# A helical minibinder against a DUF4304 domain-containing protein

The starting design is a 68-residue minibinder that lays its second helix across a largely helical face of the target, a DUF4304 domain-containing protein from Butyrivibrio. Every verdict on binding here comes from scoring a predicted interface, so structures and outcomes alike are computed, not measured.

Target sequence: MNQRLSVDEAVQTVISELEEYTGWKYLKSQRCLKKKVKDIELTIDFFTSKWNHSYEYIGINAEFSMVYKKLGKLPVKNTVAVYCFRPKEGNDTYWFDISSKDKLVSVIDILKREIDQTALYFAGKFESDREGAVRELLEKHFDEYHVKLAFVAAILGNDAVVQKAHEIYDSLSDEERQQVEDYKNGA

Starting design: MLSKEIALDIVEFGIEVAEYHKKKYKGLSKRQKKLIDIPALLIVADLLTKEEEEVEEYIEENREKMKS

The predicted pose of the binder on its target:
């Protein structure tokens, strides 16, 4: 018998299990788990479907993000990378189904693996090898967050940002380089 | 070698340049949007190689130009 759950029971169970698993601080008002490593803030946010209904359907997903706190006072988002935790199989690719106890247990196991590979991995790497963590983000996310990652690297004293800027410029066609120069000069 | 405080000023300026360019050039395709941020990246990279006084002068002059 697969017991049906209330929304509060299911959601709180997921969050409590992941809080215990990570040891990160739960912020109830923001519905997130949070850890800070010097100037980098690591956050796992939980989202619930507005269509959730106790004892019928309960959908949840999560996002892991890394934020450079010193950029937070500027008029741009200070997020340097995001990993979305969403179903990879089945009919719903946006919401994990935690409507029953068996499904809840399965989803928690999936989320623990996702967290190991992203959140816990980077938390450990920022503590032990901060420059290596920044280099890895530049390699993995530069096309998505390149300006922000370059700025984080510059503030952390990582000379790779200058080399990456030259590499990008040199990889452009003559036409693309001219367009970049036009933007730079205001034409 | 620039201090971390000056490096933050350079980053703040680079963000201002990127925002200025995005306001000036509208209706861009996804490919063009990737190009429009490169000038700010190049400016930041160049400023990181300069002396503090040169950095401060460049930023001040260009902030005035972007306000007009």

Helix 2 supplies a hydrophobic stripe. Its Leu35, Ile36, Ile38 and Pro39 gather around target Leu172, Val180 and Tyr183, while its Leu41, Leu42, Ala45 and Leu48 follow the target helix from Tyr169 back to Val161. On helix 1, Glu12 and Ile15 meet target Leu74 and Val76. Binder His21, Lys24 and Tyr25 hydrogen-bond to the target backbone at Tyr183, Gly186 and Ala187, respectively.

Each variant is built on, and compared with, the best design so far, its parent.

## Variant 1: A7I and D37E

Neither Ala7 in binder helix 1 nor Asp37 in helix 2 has a consistent partner on the target. Lengthening both is predicted to improve binding, and this variant becomes the parent. Ile7 grazes target Ala153 and Asn158, and Glu37 reaches target Tyr145, although binder Ile43 leaves target Lys184. Extra reach probably helps, but either mutation could be responsible.

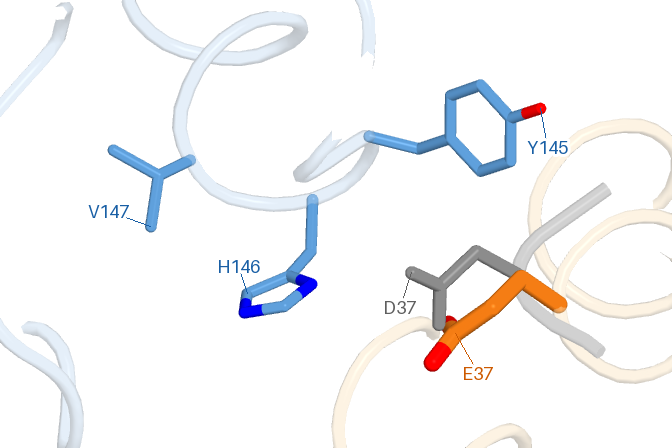
D37E beside target Tyr145, His146 and Val147, with the old side chain gray, the new one orange and target residues blue. The close-ups each come from a single predicted structure, whose polar contacts are dashed; the text follows the consensus of the predictions, so the two can differ.

## Variant 2: V44I and A45L

These mutations enlarge neighbours on binder helix 2: Val44, which rests on target Leu149, and Ala45, on target Val162. The variant is far inferior by the score and is dropped. No reliable docking emerges. My guess is that the helix lies too close to the target here for more bulk, especially the jump from alanine to leucine.

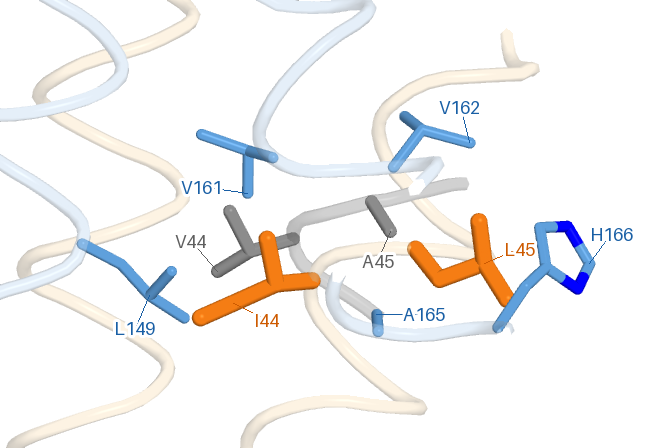
A45L and V44I with target Leu149, Val161, Val162 and Ala165.

## Variant 3: L2M and Y25P

Both positions lie in binder loops. Leu2 brushes target Asn158, while Tyr25 lies against target Tyr183 and Ala187, hydrogen-bonding to the latter's backbone. The pair is predicted to impair binding severely, so the parent stays. Met2 does much what leucine did, but Pro25 keeps none of the tyrosine's contacts. Losing the aromatic ring and constraining the loop are the likelier causes.

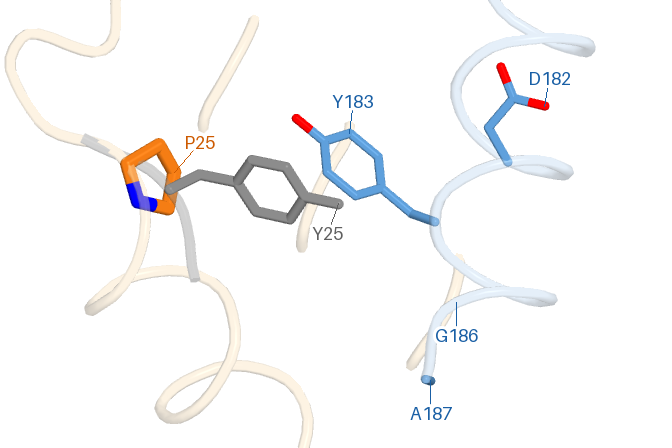
Y25P near target Tyr183, Gly186 and Ala187.

## Variant 4: K4F and Y25F

Phenylalanine replaces both Lys4, unengaged on binder helix 1, and Tyr25, the loop residue on target Tyr183 and Ala187. The result is superior by the score, and both mutations carry forward. Phe4 settles against target Lys70 and Ala154. Phe25 gives up the hydrogen bond but covers target Tyr183, Gly186 and Ala187. That bond looks expendable, at least when the ring stays and position 4 adds a hydrophobic contact.

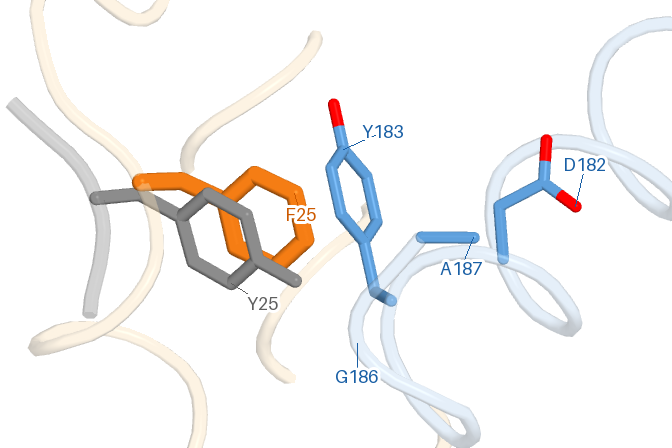
Y25F with target Asp182, Tyr183, Gly186 and Ala187.

## Variant 5: I36L and L42I

On binder helix 2, Ile36 contacts target Tyr183 and Leu42 contacts target Tyr169. Exchanging each for its isomer is predicted to impair binding greatly, and neither change is kept. The complex has no dependable pose to inspect. Since size is unchanged, I suspect that the position of the side-chain branch matters at one or both sites.

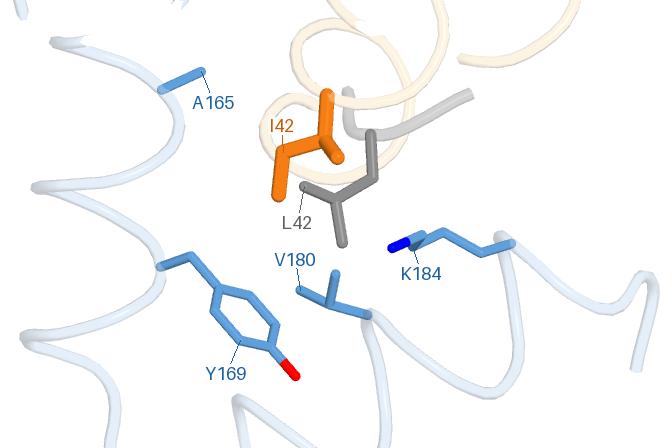
L42I among target Ala165, Tyr169, Val180 and Lys184.

## Variant 6: I7S and L35F

Binder Ile7 skims target Ala150, Ala153 and Asn158, and binder Leu35 nestles among target Leu172, Glu176, Gln179 and Val180. With serine and phenylalanine in their places, the variant is much inferior to the parent by the score. Ser7 hydrogen-bonds to Asn158, but Phe35 misses Leu172, and binder Phe25 slips off target Gly186 and Ala187. A flat ring may fit leucine's niche poorly, and serine also removes nonpolar surface.

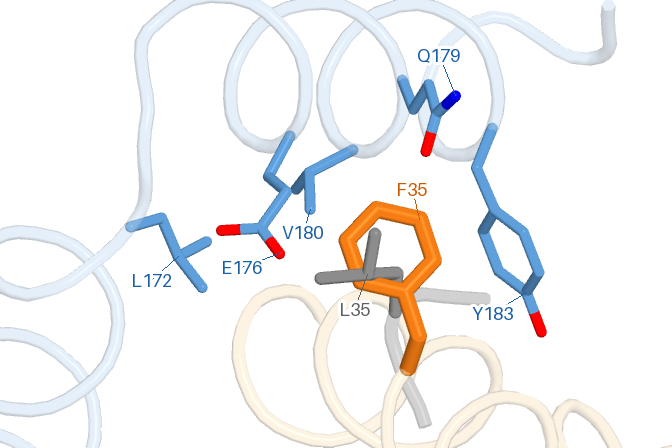
L35F among target Leu172, Glu176, Gln179 and Val180.

## Variant 7: L28A and L48F

The binder's loop residue Leu28, lightly touching target Tyr183, shrinks, while Leu48 on helix 2, against target Asn158 and Val161, becomes aromatic. This is predicted to impair binding, and the parent stands. Phe48 adds target Ala153, but Ala28 has no lasting contact and binder Phe25 loses target Gly186. Leu28 may help support the loop, though a poor fit of Phe48 is also possible.

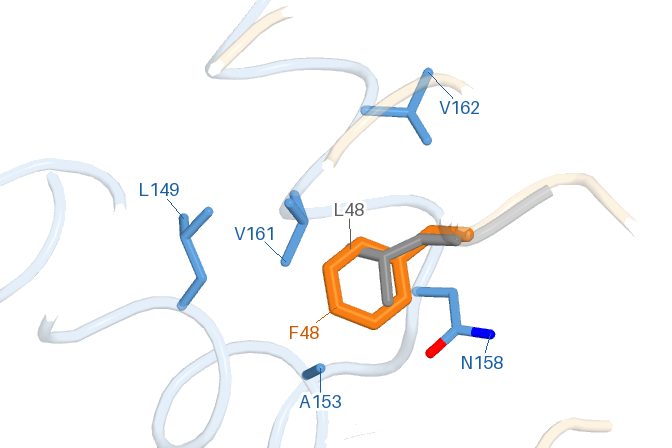
L48F with target Ala153, Asn158 and Val161.

## Variant 8: F25I and L41F

In the parent, Phe25 covers target Tyr183, Gly186 and Ala187, and Leu41 on helix 2 sits among target Phe142, Tyr145, Leu149 and Ala165. By the score the double mutant is far inferior, and it is discarded. Ile25 disengages, as proline did, suggesting that this site needs an aromatic ring. Phe41 shifts toward target Val161, Lys164 and Ile168 and may disturb the helix, since binder Leu35 loses target Leu172 and Val180.

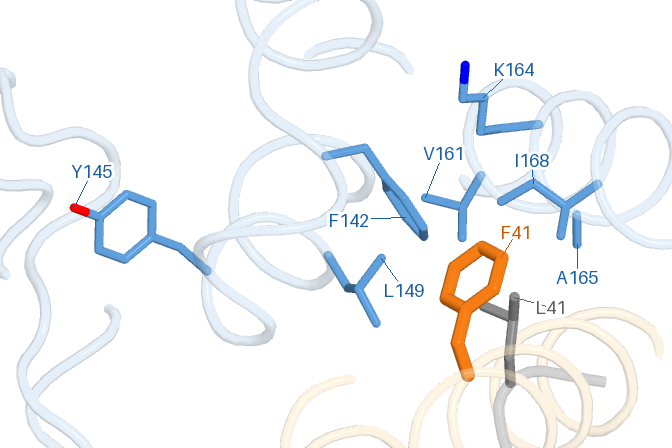
L41F with target Phe142, Tyr145, Leu149, Lys164, Ala165 and Ile168.

## Variant 9: E12D and I36L

Glu12 on binder helix 1, now against target Pro75, is shortened, and Ile36, on target Tyr183, again becomes leucine. These mutations are predicted to impair binding sharply and are left behind. Asp12 forms a salt bridge with target Lys70, and Leu36 still meets Tyr183, so the contacts do not explain the drop. I36L has now appeared in two large setbacks, though never alone.

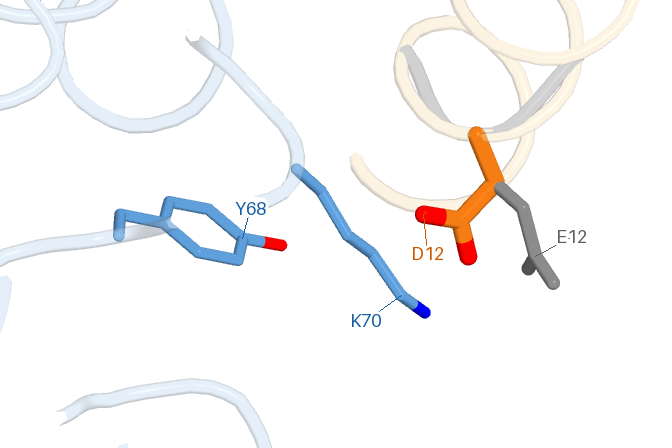
E12D near target Tyr68 and Lys70, with the old binder superimposed on the new pose.

## Variant 10: I15G and P39L

Ile15 on binder helix 1 touches target Val76 and His146, and Pro39 within helix 2 touches target Val180, Tyr183 and Lys184. Changing them to glycine and leucine gives a design superior by the score, the new parent. Gly15 makes no regular contact, while Leu39 keeps proline's partners. Elsewhere, binder Phe4 gains target Ala150, binder His21 leans on Tyr183, and binder Lys34 forms a salt bridge with target Asp143. Leucine restores the backbone NH that proline lacks, plausibly letting the helix seat better, but the glycine may contribute too.

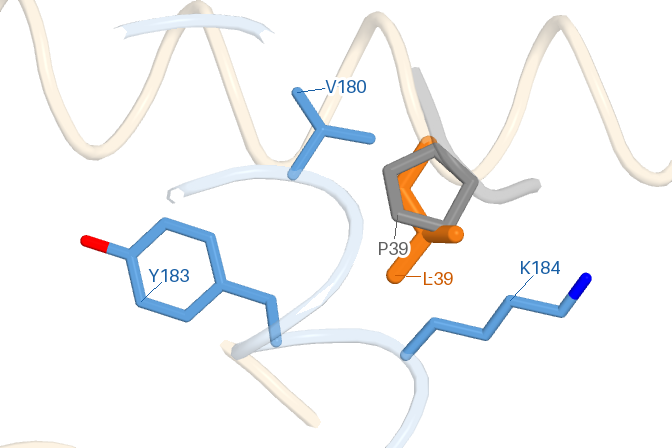
P39L against target Val180, Tyr183 and Lys184.

## Variant 11: I7F and E37I

In this parent, Ile7 rests on target Ala150 and Glu37 has no persistent partner. Substituting phenylalanine and isoleucine is predicted to impair binding substantially, so neither is retained. Phe7 spans target Ala150 and Ala153, and Ile37 meets target Tyr145, but binder Phe4 loses its whole patch. The new ring, one helical turn away, may crowd it out.

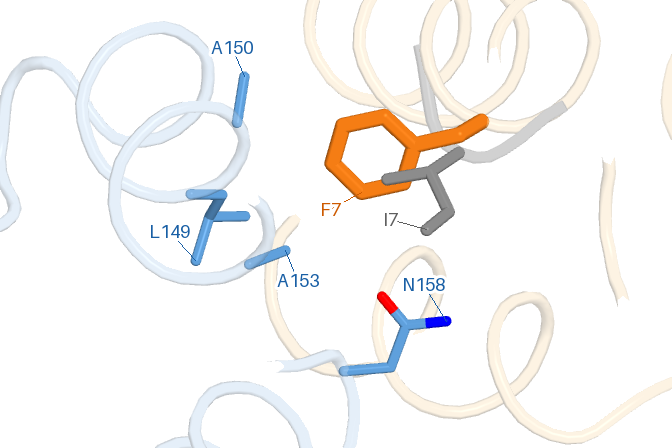
I7F beside target Leu149, Ala150, Ala153 and Asn158.

## Variant 12: I7Q and E37L

The same binder residues, Ile7 on target Ala150 and the free Glu37, now become glutamine and leucine. This variant is far inferior by the score, leaving the parent in place. Gln7 hydrogen-bonds to target Asn158 and Leu37 contacts target Tyr145, while binder Phe4 leaves target Ala150 and Ala154. Ile7 may help position Phe4, although both this variant and the previous one also remove the charge at 37.

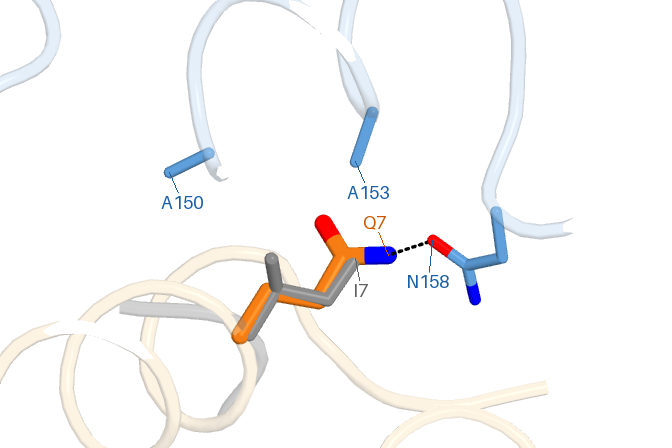
I7Q with target Ala150, Ala153 and Asn158.

## Variant 13: L39I and L41F

Two leucines of binder helix 2 change: Leu39, on target Val180, Tyr183 and Lys184, and Leu41, on target Phe142, Leu149 and Ala165. Binding is predicted to be impaired, and the leucines stay. Ile39 loses Lys184, and Phe41 adds target Lys164 and Ile168. Tyr183 loses both its hydrogen bond with binder His21 and its contact with binder Phe25. Either the β-branch or the bulkier ring could be nudging the helix out of place.

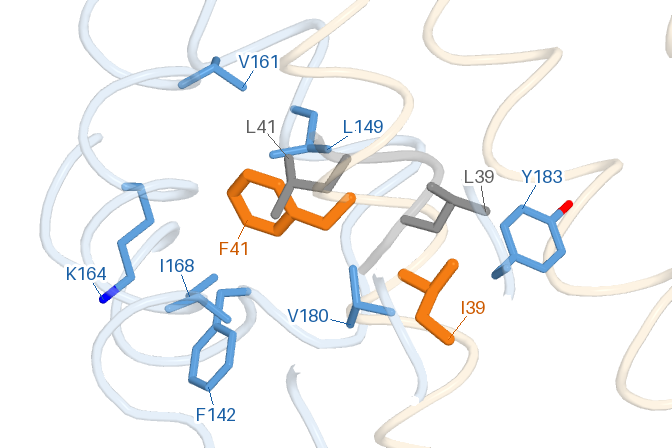
L41F and L39I with target Phe142, Leu149, Lys164, Ile168, Val180 and Tyr183.

## Variant 14: F4V and R31M

Binder Phe4 lies across target Lys70, Ala150 and Ala154, and Arg31 on helix 2 forms a salt bridge with target Glu176. The valine and methionine version proves inferior by the score and is set aside. Val4 only grazes target Lys70 and Leu71, and neutral Met31 merely brushes Glu176. The bridge from binder Lys34 to target Asp143 also goes. Reduced packing and lost charge pairing could both contribute.

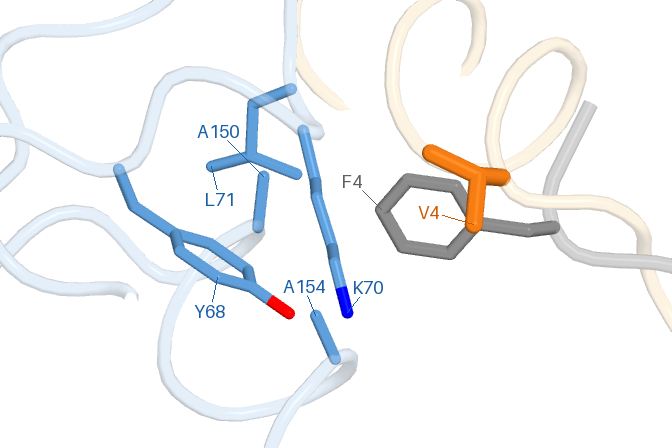
F4V near target Lys70, Leu71, Ala150 and Ala154.

## Variant 15: F4Y and I36V

Here binder Phe4, on the same Lys70, Ala150 and Ala154 patch of the target, gains a hydroxyl, and binder Ile36, on target Tyr183, loses a carbon. Together they are predicted to impair binding, and the parent is kept. Tyr4 holds Lys70 and Ala154 but not Ala150. Val36 still touches Tyr183, yet binder His21 lets go of it, and binder Lys34 loses its salt bridge. The hydroxyl may suit the alanine patch poorly, or valine may support Tyr183 less well.

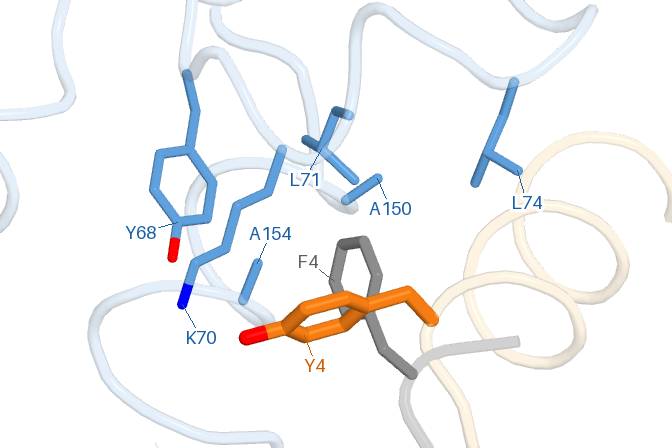
F4Y with target Tyr68, Lys70, Leu71, Ala150 and Ala154.

## Variant 16: F4K and E37N

Binder Phe4, against target Lys70, Ala150 and Ala154, reverts to lysine, and the unpartnered Glu37 becomes asparagine. By the score this variant is inferior, and it is not adopted. Neither new residue engages the target consistently, and binder Lys34 parts from target Asp143. Losing the ring's packing is the simplest explanation, though neutralizing position 37 may add to it.

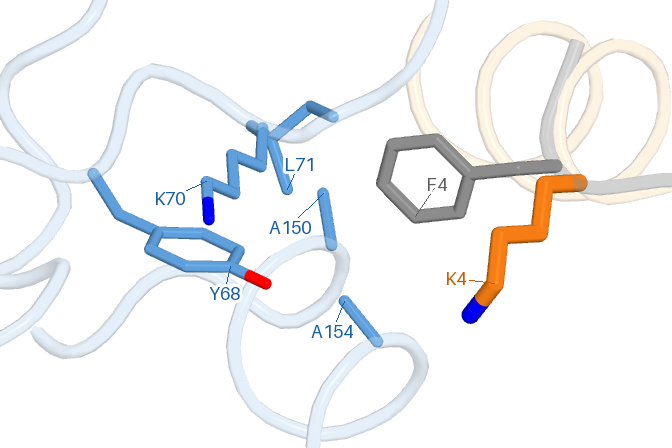
F4K beside target Lys70, Leu71, Ala150 and Ala154.

## The final design

The best design is variant 10, which carries K4F, A7I, I15G, Y25F, D37E and P39L. It is far superior to the start by the score, and its interface is predicted with confidence.

Final sequence: MLSFEIILDIVEFGGEVAEYHKKKFKGLSKRQKKLIEILALLIVADLLTKEEEEVEEYIEENREKMKS

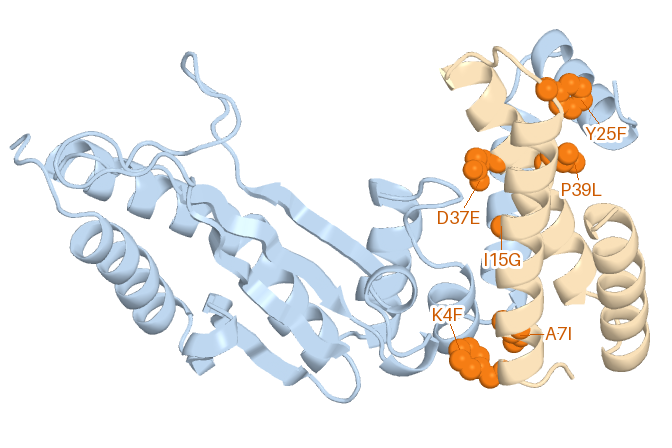
The final complex, with the target pale blue, the binder pale orange and side chains that differ from the start as orange spheres.

## What this target wants from a binder

The predictions favor an aliphatic stripe on binder helix 2: Leu35, Ile36, Ile38 and Leu39 around target Leu172, Val180 and Tyr183, then Leu41, Leu42, a small Ala45 and Leu48 along the target helix bearing Val161, Val162, Ala165 and Tyr169. Beside the stripe, binder Arg31 and Lys34 pair with target Glu176 and Asp143.

They also favor aromatic rings on the flanks: binder Phe25 against target Tyr183, beside the hydrogen bond from binder His21, and binder Phe4 on target Lys70, Ala150 and Ala154, with Ile7 alongside.

Because mutations came in pairs, the cautions are inferences. The predictions disfavor designs that put bulkier residues in the stripe at 35, 41, 45 or 48, alter the aliphatic side chains at 36 or 42, remove either flanking ring, or replace Ile7 or Glu37. A new hydrogen bond or salt bridge is no guarantee of better predicted binding, so check what each mutation does to the packing elsewhere.